# Mutations in an antibody Fv against acyl carrier protein

The target was an acyl carrier protein from Lentisphaerota, possibly a single domain of it: MTREEIMEAVNATFVEMLEVPREELSPEKEIFKDLGLDSLDMVDLMIGLQRRFGVSLRQNEEIRKIVTLGDVYDFFVKMEAKMREQGIDTSKGLGAAAQEMEKKTESPGNPPDNPA

The starting Fv, with heavy (H:) and light (L:) chains each numbered sequentially, was: VH: QVQLQQSDAELVKPGASVKISCKASGYTFTRKDMHWAKQKPEQGLEWIGYISPRDGDTKYNEKFKGKATLTADKSSSTAYMQLNSLTSEDSAVYFCKRSTWDHWGQGTTLTVSS VL: DIQMTQSPASLSVSVGETVTITCRASENVDFALAWYQQKQGKSPQLLVYAVDKLADGVPSRFSGSGSGTQYSLKINSLQSEDFGSYYCQHGLGLPLTFGGGTRLEIK

Predicted structure:
Amino acid sequence: MTREEIMEAVNATFVEMLEVPREELSPEKEIFKDLGLDSLDMVDLMIGLQRRFGVSLRQNEEIRKIVTLGDVYDFFVKMEAKMREQGIDTSKGLGAAAQEMEKKTESPGNPPDNPA
Amino acid sequence: QVQLQQSDAELVKPGASVKISCKASGYTFTRKDMHWAKQKPEQGLEWIGYISPRDGDTKYNEKFKGKATLTADKSSSTAYMQLNSLTSEDSAVYFCKRSTWDHWGQGTTLTVSS
Amino acid sequence: DIQMTQSPASLSVSVGETVTITCRASENVDFALAWYQQKQGKSPQLLVYAVDKLADGVPSRFSGSGSGTQYSLKINSLQSEDFGSYYCQHGLGLPLTFGGGTRLEIK
Repeated sequence: MTREEIMEAVNATFVEMLEVPREELSPEKEIFKDLGLDSLDMVDLMIGLQRRFGVSLRQNEEIRKIVTLGDVYDFFVKMEAKMREQGIDTSKGLGAAAQEMEKKTESPGNPPDNPA
Repeated sequence: QVQLQQSDAELVKPGASVKISCKASGYTFTRKDMHWAKQKPEQGLEWIGYISPRDGDTKYNEKFKGKATLTADKSSSTAYMQLNSLTSEDSAVYFCKRSTWDHWGQGTTLTVSS
Repeated sequence: DIQMTQSPASLSVSVGETVTITCRASENVDFALAWYQQKQGKSPQLLVYAVDKLADGVPSRFSGSGSGTQYSLKINSLQSEDFGSYYCQHGLGLPLTFGGGTRLEIK
């Protein structure tokens, strides 16, 4: 996945899960201070991001360092790069995979495939 | 600070419709989905659906499709739930609720009585 | 739909006792699990979110735990203000569903 693809997937999560207007999204925005999220919104954000990227974020200590939207982008860019370094295929995009899984009830634990 | 003020209790006849309101304050109304839940004394809580006040998009629990219609008015920061074709099974307390987790309205008691 | 099975349905206990309420999900709900307290004639109030995080102002005698399909709410050293009903809820996807509730009564 490219950085731009990761940014769009993250932005889509903020818009769709948290009702943040897309025009308010920019890398310098602080998630709590500028975008107005609270600790309950962070739960919904993590659920949405985990679903979209197909990863586990629970107990990831690097999440505690996230302050801005740009930090979220950088976090997933680093994660994607580490996945490729470990031989994990990200060519179809983490975000696209998560969107495909969002529509399904029949795909047990497989990566982003949309079986009917 | 966040407050959801629901309309008063309703006593209605079978076959009628009712519209319950939920006026939001203390936050930007378009920033959070508005959910609705039904509670009967012996049956616990049921999720009815939500509305996105920003664009009017709705999602419904299948059990309530055709029964409930959710709307929102951005200019008054008020969400509405209309219940149609009322029967005694619709007698319950109905709550509005901001987002998935918290900030509940005080509840609106609906009594459907012949 | 993810179904939430809550037990016990009611429990009669004395002040100072320790109580455990359980909630079983029909599917893995990961960390998308909350507990609510509802006092008679009032709206539900968030008690625990994300399995084990206390909502603001909730006393430390409350704790949540669990993973996968099995979750618990524990109340240590029960106080008189803790009597009422308790509900679990998942928020992993739609529809949102609640457990059937646990009525906690004074013995």

Every structure and binding outcome described here was predicted by computer, not measured.

## H:arginine 98 to lysine

H:Arg98, in CDR-H3, only grazed target Asp38. The lysine mutant scored above the starting design and became the incumbent. Lysine kept the positive charge and was just as marginal against Asp38, so the contacts did not explain the gain.

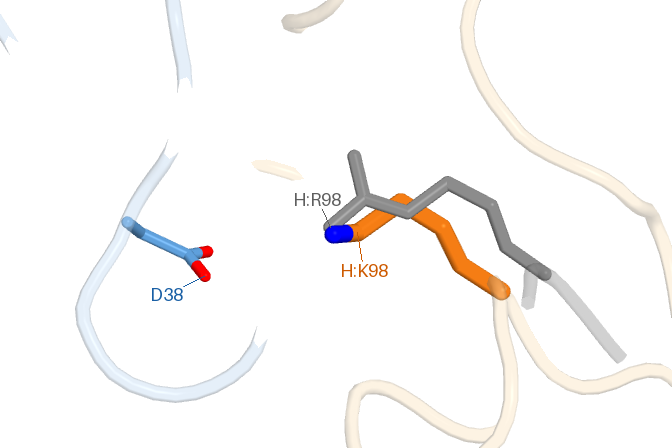
H:arginine 98 to lysine beside target Asp38, with the old side chain gray, the new one orange and target residues blue. Throughout, dashed lines are the polar contacts of just the one model drawn; the text goes by what most predictions agree on, which may be fewer bonds.

## H:lysine 32 to threonine and H:arginine 54 to glutamate

H:Lys32 in CDR-H1 formed a salt bridge with target Asp41, and H:Arg54 in CDR-H2 formed one with target Glu19. Replacing both gave a poorer predicted binder, and the incumbent stayed. H:Thr32 merely brushed Glu19, H:Glu54 had no stable contact, and a backbone hydrogen bond between L:Asp30 and target Arg58 disappeared. Losing positive partners for the target's acids probably hurt, although the cost could not be divided between the mutations.

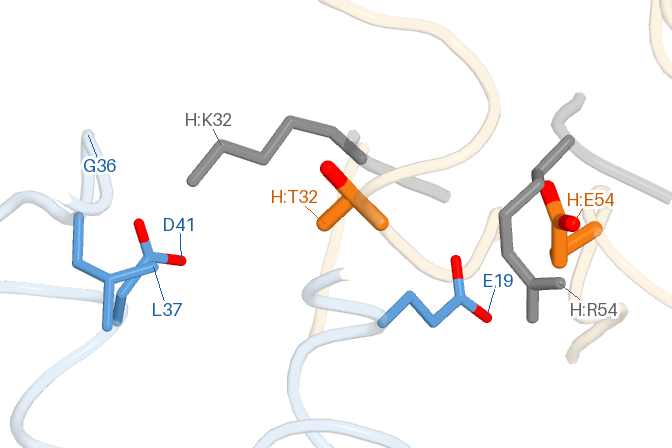
H:lysine 32 to threonine and H:arginine 54 to glutamate, with target Glu19, Gly36, Leu37 and Asp41.

## H:arginine 54 to lysine

H:Arg54, the salt-bridge partner of target Glu19, was exchanged for another basic residue. This mutant ranked far worse than the incumbent and was dropped. Lysine only skimmed target Val15 and Glu19, and the binder shifted. H:Arg31 lost its hydrogen bond to the backbone of target Leu35, and H:Trp101 came away from target Leu40. Positive charge alone seemed insufficient; arginine's reach and broad hydrogen-bonding group may have mattered.

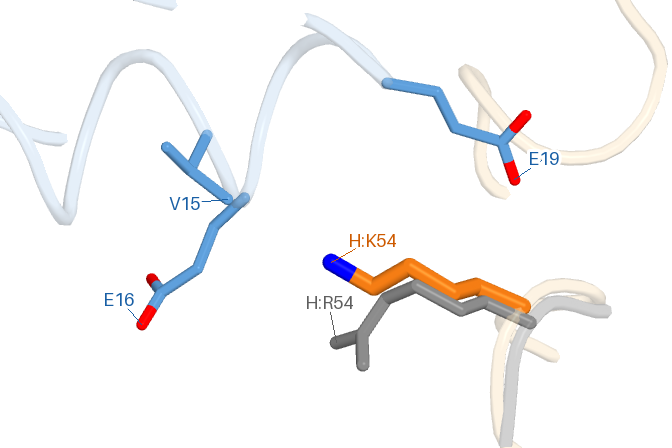
H:arginine 54 to lysine near target Val15, Glu16 and Glu19, with the old binder laid onto the new pose.

## H:serine 52 to phenylalanine

H:Ser52 in CDR-H2 made a hydrogen bond to target Glu19. With phenylalanine there, the design scored far below the incumbent and was not kept. It could not be placed reliably on the target. A bulky ring without a hydroxyl plausibly both removed the bond and crowded the glutamate.

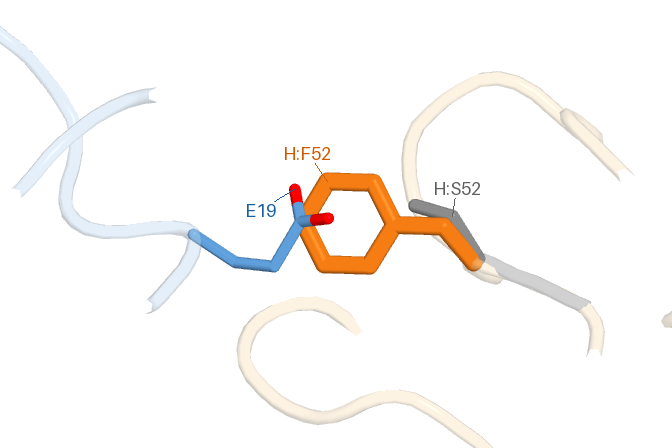
H:serine 52 to phenylalanine beside target Glu19, with the mutant laid onto the incumbent's pose.

## H:arginine 54 to asparagine and L:glycine 91 to alanine

Before these mutations, H:Arg54 paired with target Glu19, while L:Gly91 in CDR-L3 lightly touched target Ile47. The mutant ranked worse, leaving the incumbent in place. H:Asn54 hardly reached Glu19, and L:Ala91 grazed target Ile47 and Arg51. H:Thr100 gained a hydrogen bond to target Asp44, and H:Trp101 settled against Ile47. The missing salt bridge may have outweighed those gains, but the alanine's effect was not isolated.

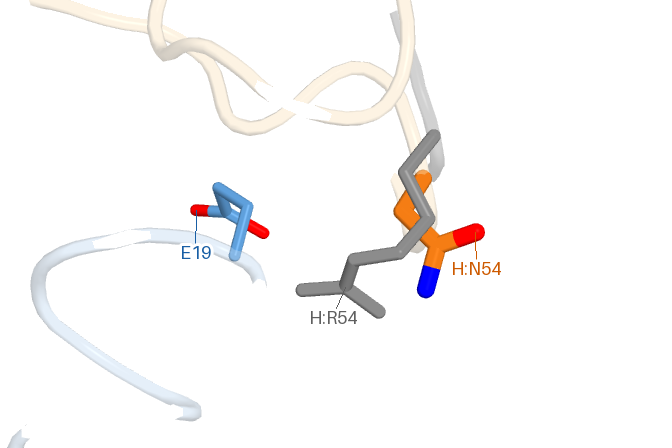
H:arginine 54 to asparagine beside target Glu19.

## L:phenylalanine 31 to leucine and L:tyrosine 49 to tryptophan

L:Phe31 in CDR-L1 lay across target Val43, Met46, Ile47, Gln50 and Arg58. Framework residue L:Tyr49 rested against target Ser39, Leu40 and Val43 and hydrogen-bonded to the serine. Changing both produced a far poorer predicted binder than the incumbent, and it was discarded. No dependable pose emerged. A smaller side chain at one site and a larger one at the other may have spoiled the fit along this largely hydrophobic helix face.

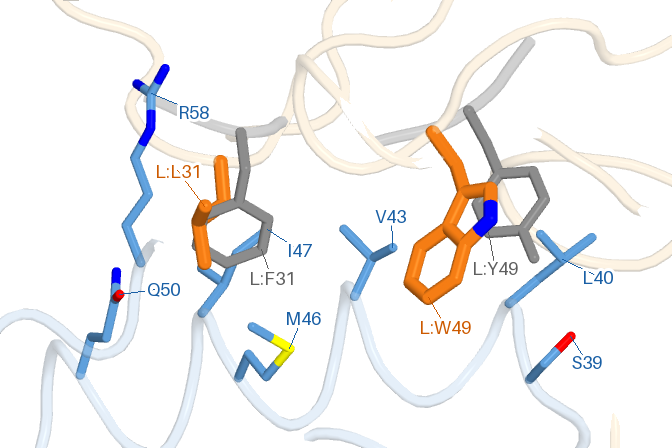
L:phenylalanine 31 to leucine and L:tyrosine 49 to tryptophan, with target Ser39, Leu40, Val43, Met46, Ile47, Gln50 and Arg58.

## H:aspartate 102 to glutamate and L:glycine 91 to leucine

H:Asp102 in CDR-H3 had slight contact with target Leu40, as L:Gly91 did with target Ile47. The mutant scored far below the incumbent, which was retained. Its placement was too uncertain to read contacts from. Both mutations added bulk, so crowding was a possible cause.

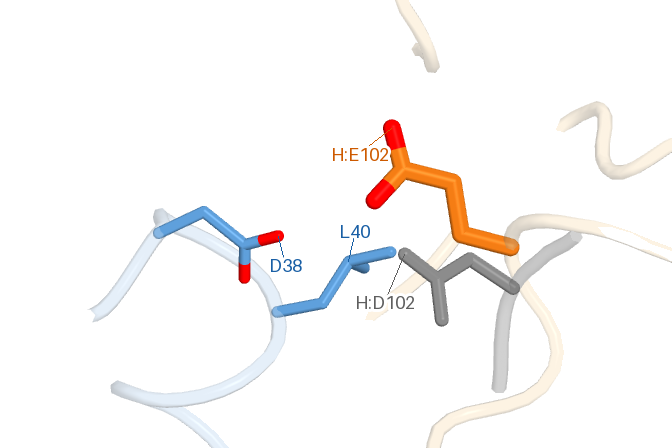
H:aspartate 102 to glutamate near target Asp38 and Leu40, with the mutant laid onto the incumbent's pose.

## H:aspartate 102 to asparagine and L:phenylalanine 31 to aspartate

H:Asp102 grazed target Leu40, whereas L:Phe31 covered the target patch around Val43, Met46 and Ile47. This pair ranked far worse than the incumbent and was set aside. H:Asn102 packed against Leu40, but L:Asp31 left the patch and formed a salt bridge with target Arg58. The binder shifted, separating H:Arg31 from target Pro21 and breaking the bonds from H:Arg54 to target Glu19 and from L:Asp30 to target Gln50. The new ion pair probably could not replace the ring's broad nonpolar contact.

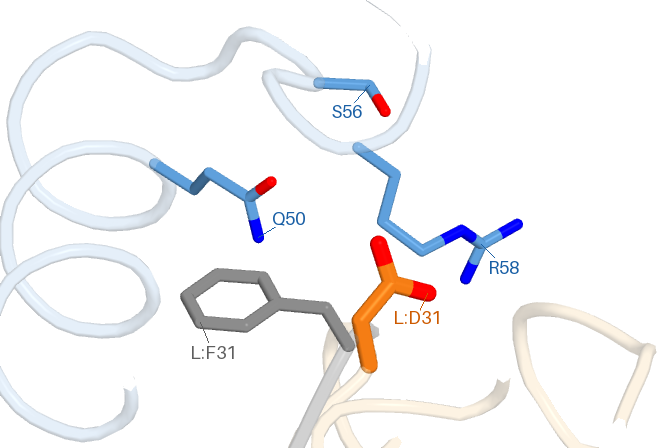
L:phenylalanine 31 to aspartate near target Gln50, Ser56 and Arg58, with the old binder laid onto the new pose.

## H:aspartate 33 to threonine and L:glycine 93 to valine

H:Asp33 in CDR-H1 sat close to target Glu19, another acid, and L:Gly93 in CDR-L3 brushed target Arg51. The mutant was a better predicted binder and replaced the incumbent. H:Thr33 packed against Glu19, while L:Val93 still only brushed Arg51. Relief of charge repulsion was the likelier explanation, though neither mutation was tested alone.

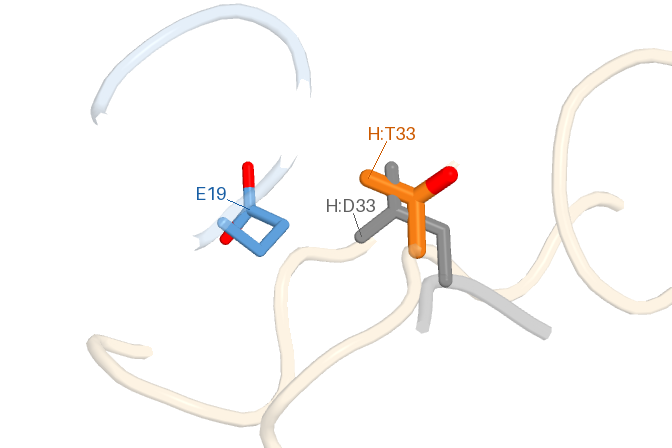
H:aspartate 33 to threonine beside target Glu19.

## H:tyrosine 50 to phenylalanine

H:Tyr50 in CDR-H2 had no consistent contact with the target. Removing its hydroxyl left the ranking about level, and the incumbent kept tyrosine. Phenylalanine did not engage the target either, suggesting that the hydroxyl contributed little.

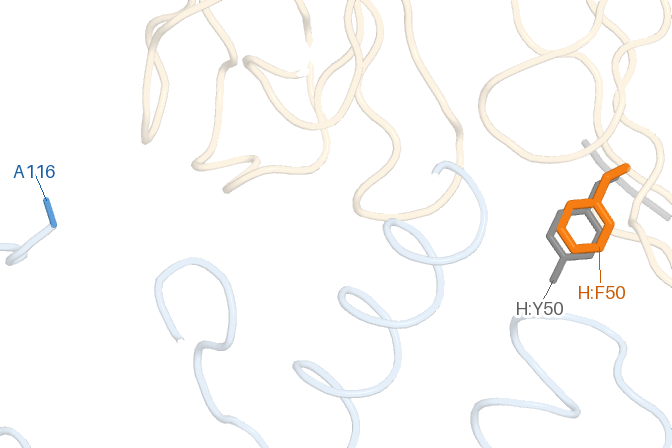
H:tyrosine 50 to phenylalanine, with target Ala116.

## L:alanine 32 to methionine

L:Ala32 in CDR-L1 sat against target Ile47. The methionine mutant ranked far worse than the incumbent and was not carried forward. It had no trustworthy pose. The alanine methyl probably occupied a tight space that could not accept a longer side chain, even a hydrophobic one.

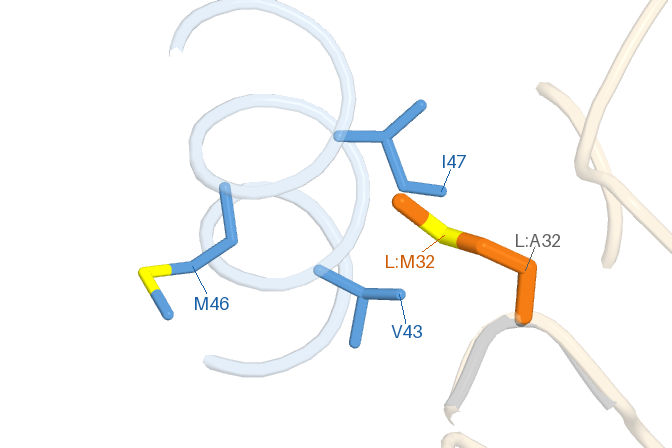
L:alanine 32 to methionine near target Val43, Met46 and Ile47, with the mutant laid onto the incumbent's pose.

## H:threonine 33 to lysine, H:lysine 98 to arginine and L:lysine 53 to leucine

In the incumbent, H:Thr33 lay against target Glu19, while neither H:Lys98 nor L:Lys53 in CDR-L2 held a stable target contact. The triple mutant scored above the incumbent and took its place.

H:Lys33 kept the packing against Glu19, formed a salt bridge with it and hydrogen-bonded to the backbone of target Glu16 and Met17. The restored H:Arg98 now paired with target Asp38, and L:Leu53 had no lasting contact. H:Arg31 also gained packing against target Val20, as did H:Arg54 against Glu19. Lysine seemed well suited to a site where an acid adjoined the carbonyls at a helix end, but its share of the gain was not isolated.

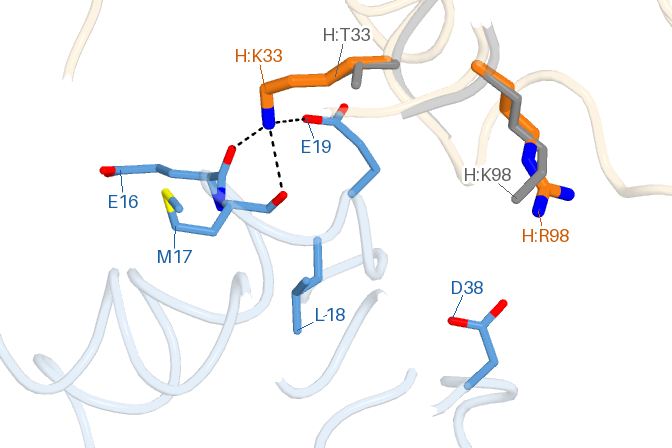
H:threonine 33 to lysine and H:lysine 98 to arginine, with target Glu16, Met17, Leu18, Glu19 and Asp38.

## H:aspartate 55 to serine

H:Asp55 in CDR-H2 placed a negative charge near target Glu19. The serine mutant scored about the same as the incumbent and was not adopted. Serine removed the like-charge pairing but made no stable contact. Any repulsion may already have been offset by H:Lys33 and H:Arg54.

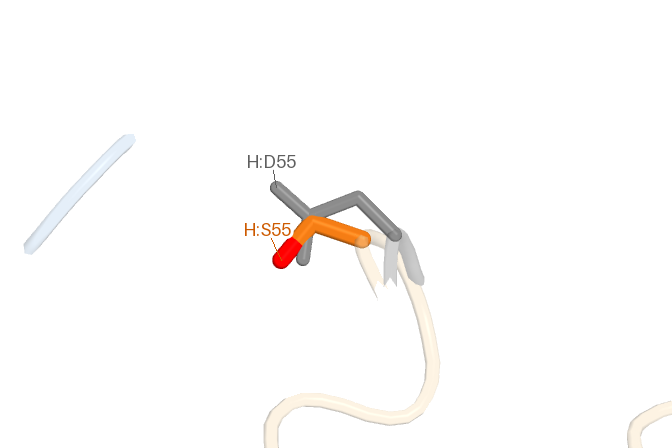
H:aspartate 55 to serine, with no target residue close enough to be drawn.

## H:tryptophan 101 to arginine and L:aspartate 30 to tryptophan

H:Trp101 in CDR-H3 covered target Leu40 and Val43 and hydrogen-bonded to target Asp44. L:Asp30 in CDR-L1 made a hydrogen bond to target Gln50 and a salt bridge with target Arg58. The result was a far poorer predicted binder, so the incumbent stood. The mutant found no convincing position on the target. Putting a charge against nonpolar residues and a large ring among polar ones could each have contributed.

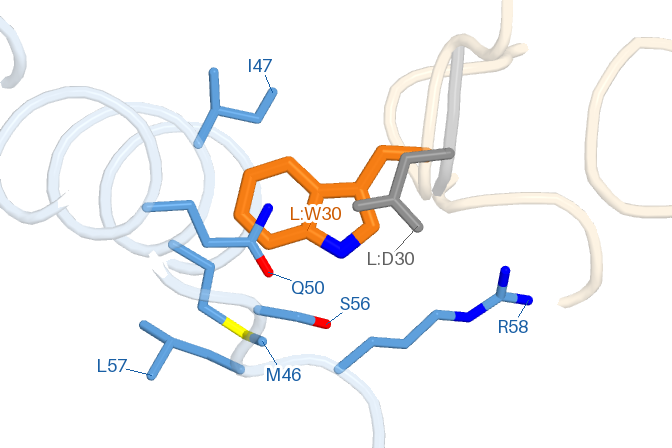
L:aspartate 30 to tryptophan near target Met46, Ile47, Gln50 and Arg58, with the mutant laid onto the incumbent's pose.

## H:arginine 98 to tyrosine

H:Arg98 formed a salt bridge with target Asp38 in the incumbent. With tyrosine, the design ranked about equally, and arginine was kept. H:Tyr98 only grazed Asp38, while the backbone of L:Leu92 gained a hydrogen bond to target Arg51. Either the salt bridge was worth little or the new bond compensated for it.

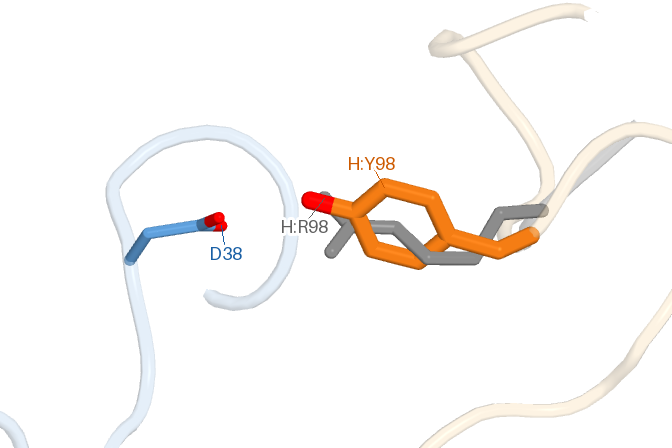
H:arginine 98 to tyrosine beside target Asp38.

## L:glycine 91 to glutamate

L:Gly91 made only glancing contact with target Ile47. The glutamate mutant scored far below the incumbent and was dropped. Its carboxylate lay near target Asp44, and the hydrogen bond from H:Thr100 to that residue vanished. H:Arg98 also lost its bridge to target Asp38, and H:Arg31 its packing against target Val20. Charge repulsion, perhaps combined with crowding, probably disturbed the wider interface.

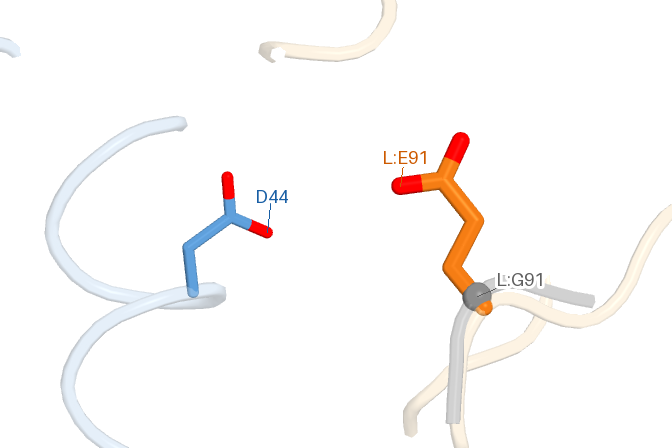
L:glycine 91 to glutamate beside target Asp44.

## H:threonine 100 to glutamate, H:aspartate 102 to threonine and L:phenylalanine 31 to leucine

H:Thr100 in CDR-H3 hydrogen-bonded to target Asp44, H:Asp102 skimmed target Leu40, and L:Phe31 spanned the hydrophobic patch. Together the mutations ranked far worse, and the incumbent remained. H:Glu100 brought a like charge close to Asp44, and L:Leu31 retained packing only against target Met46 and Arg58. H:Thr102 packed against Leu40, and L:Ala50 against target Val43. Repulsion and reduced coverage of the helix likely outweighed these additions.

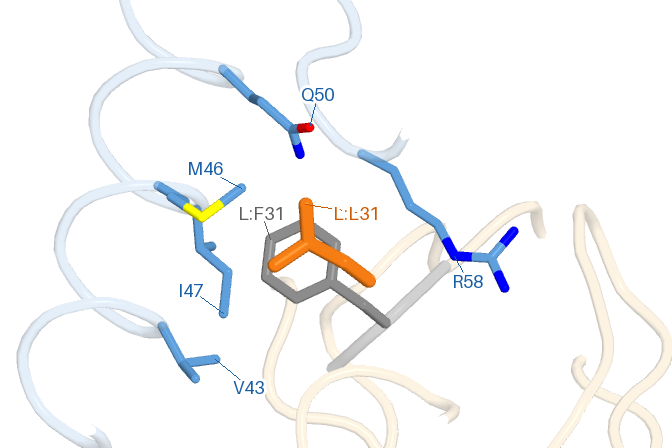
L:phenylalanine 31 to leucine, with target Val43, Met46, Ile47, Gln50 and Arg58.

## L:aspartate 30 to glutamine and L:valine 93 to alanine

L:Asp30 bonded to target Gln50 and Arg58, while L:Val93 lightly touched target Arg51. The mutant was a comparable predicted binder and did not displace the incumbent. L:Gln30 preserved the hydrogen bond to Gln50 without the Arg58 salt bridge. L:Ala93 stayed marginal, and the L:Leu92 backbone gained a hydrogen bond to Arg51. The salt bridge and the valine's bulk both appeared dispensable in this combination.

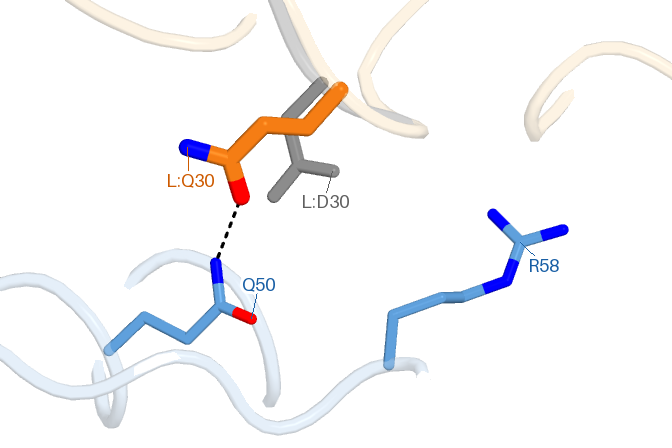
L:aspartate 30 to glutamine, with target Gln50 and Arg58.

## The best design: H:aspartate 33 to lysine, L:lysine 53 to leucine and L:glycine 93 to valine

The last incumbent was the best design overall: VH: QVQLQQSDAELVKPGASVKISCKASGYTFTRKKMHWAKQKPEQGLEWIGYISPRDGDTKYNEKFKGKATLTADKSSSTAYMQLNSLTSEDSAVYFCKRSTWDHWGQGTTLTVSS VL: DIQMTQSPASLSVSVGETVTITCRASENVDFALAWYQQKQGKSPQLLVYAVDLLADGVPSRFSGSGSGTQYSLKINSLQSEDFGSYYCQHGLVLPLTFGGGTRLEIK

It ranked far better than the start and had a confidently predicted interface. It carried H:Lys33, L:Leu53 and L:Val93, with H:Arg98 back to its starting identity.

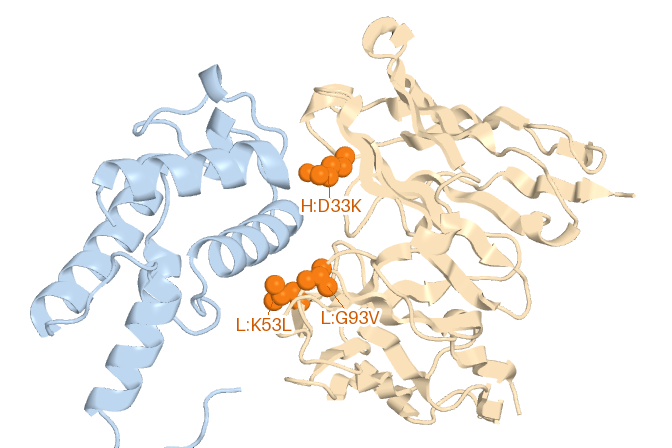
The whole final complex, with the target pale blue, the binder pale orange and side chains that differ from the start as orange spheres.

## What the predictions favored

The predictions favored positive charges and hydrogen-bond donors facing the target's acids. H:Lys33, H:Ser52 and H:Arg54 surrounded target Glu19, and every mutant lacking that arginine ranked worse, even with lysine in its place. H:Arg31 paired with target Glu24 and H:Lys32 with target Asp41, while H:Thr100 and H:Trp101 bonded to target Asp44.

On the target helix bearing Leu40, Val43, Met46 and Ile47, the preferred designs kept the aromatic H:Trp101, L:Phe31 and L:Tyr49, supported by L:Leu46 and the small L:Ala32 and L:Gly91. There was more latitude at H:Tyr50, H:Asp55, H:Arg98 and L:Val93, and glutamine could stand in for L:Asp30.

The predictions argued against bulk in place of H:Ser52 or L:Ala32 and against acids near target Asp44. Less directly, through combined mutations, they also disfavored an acid in place of H:Lys33 and the loss of the L:Phe31 ring.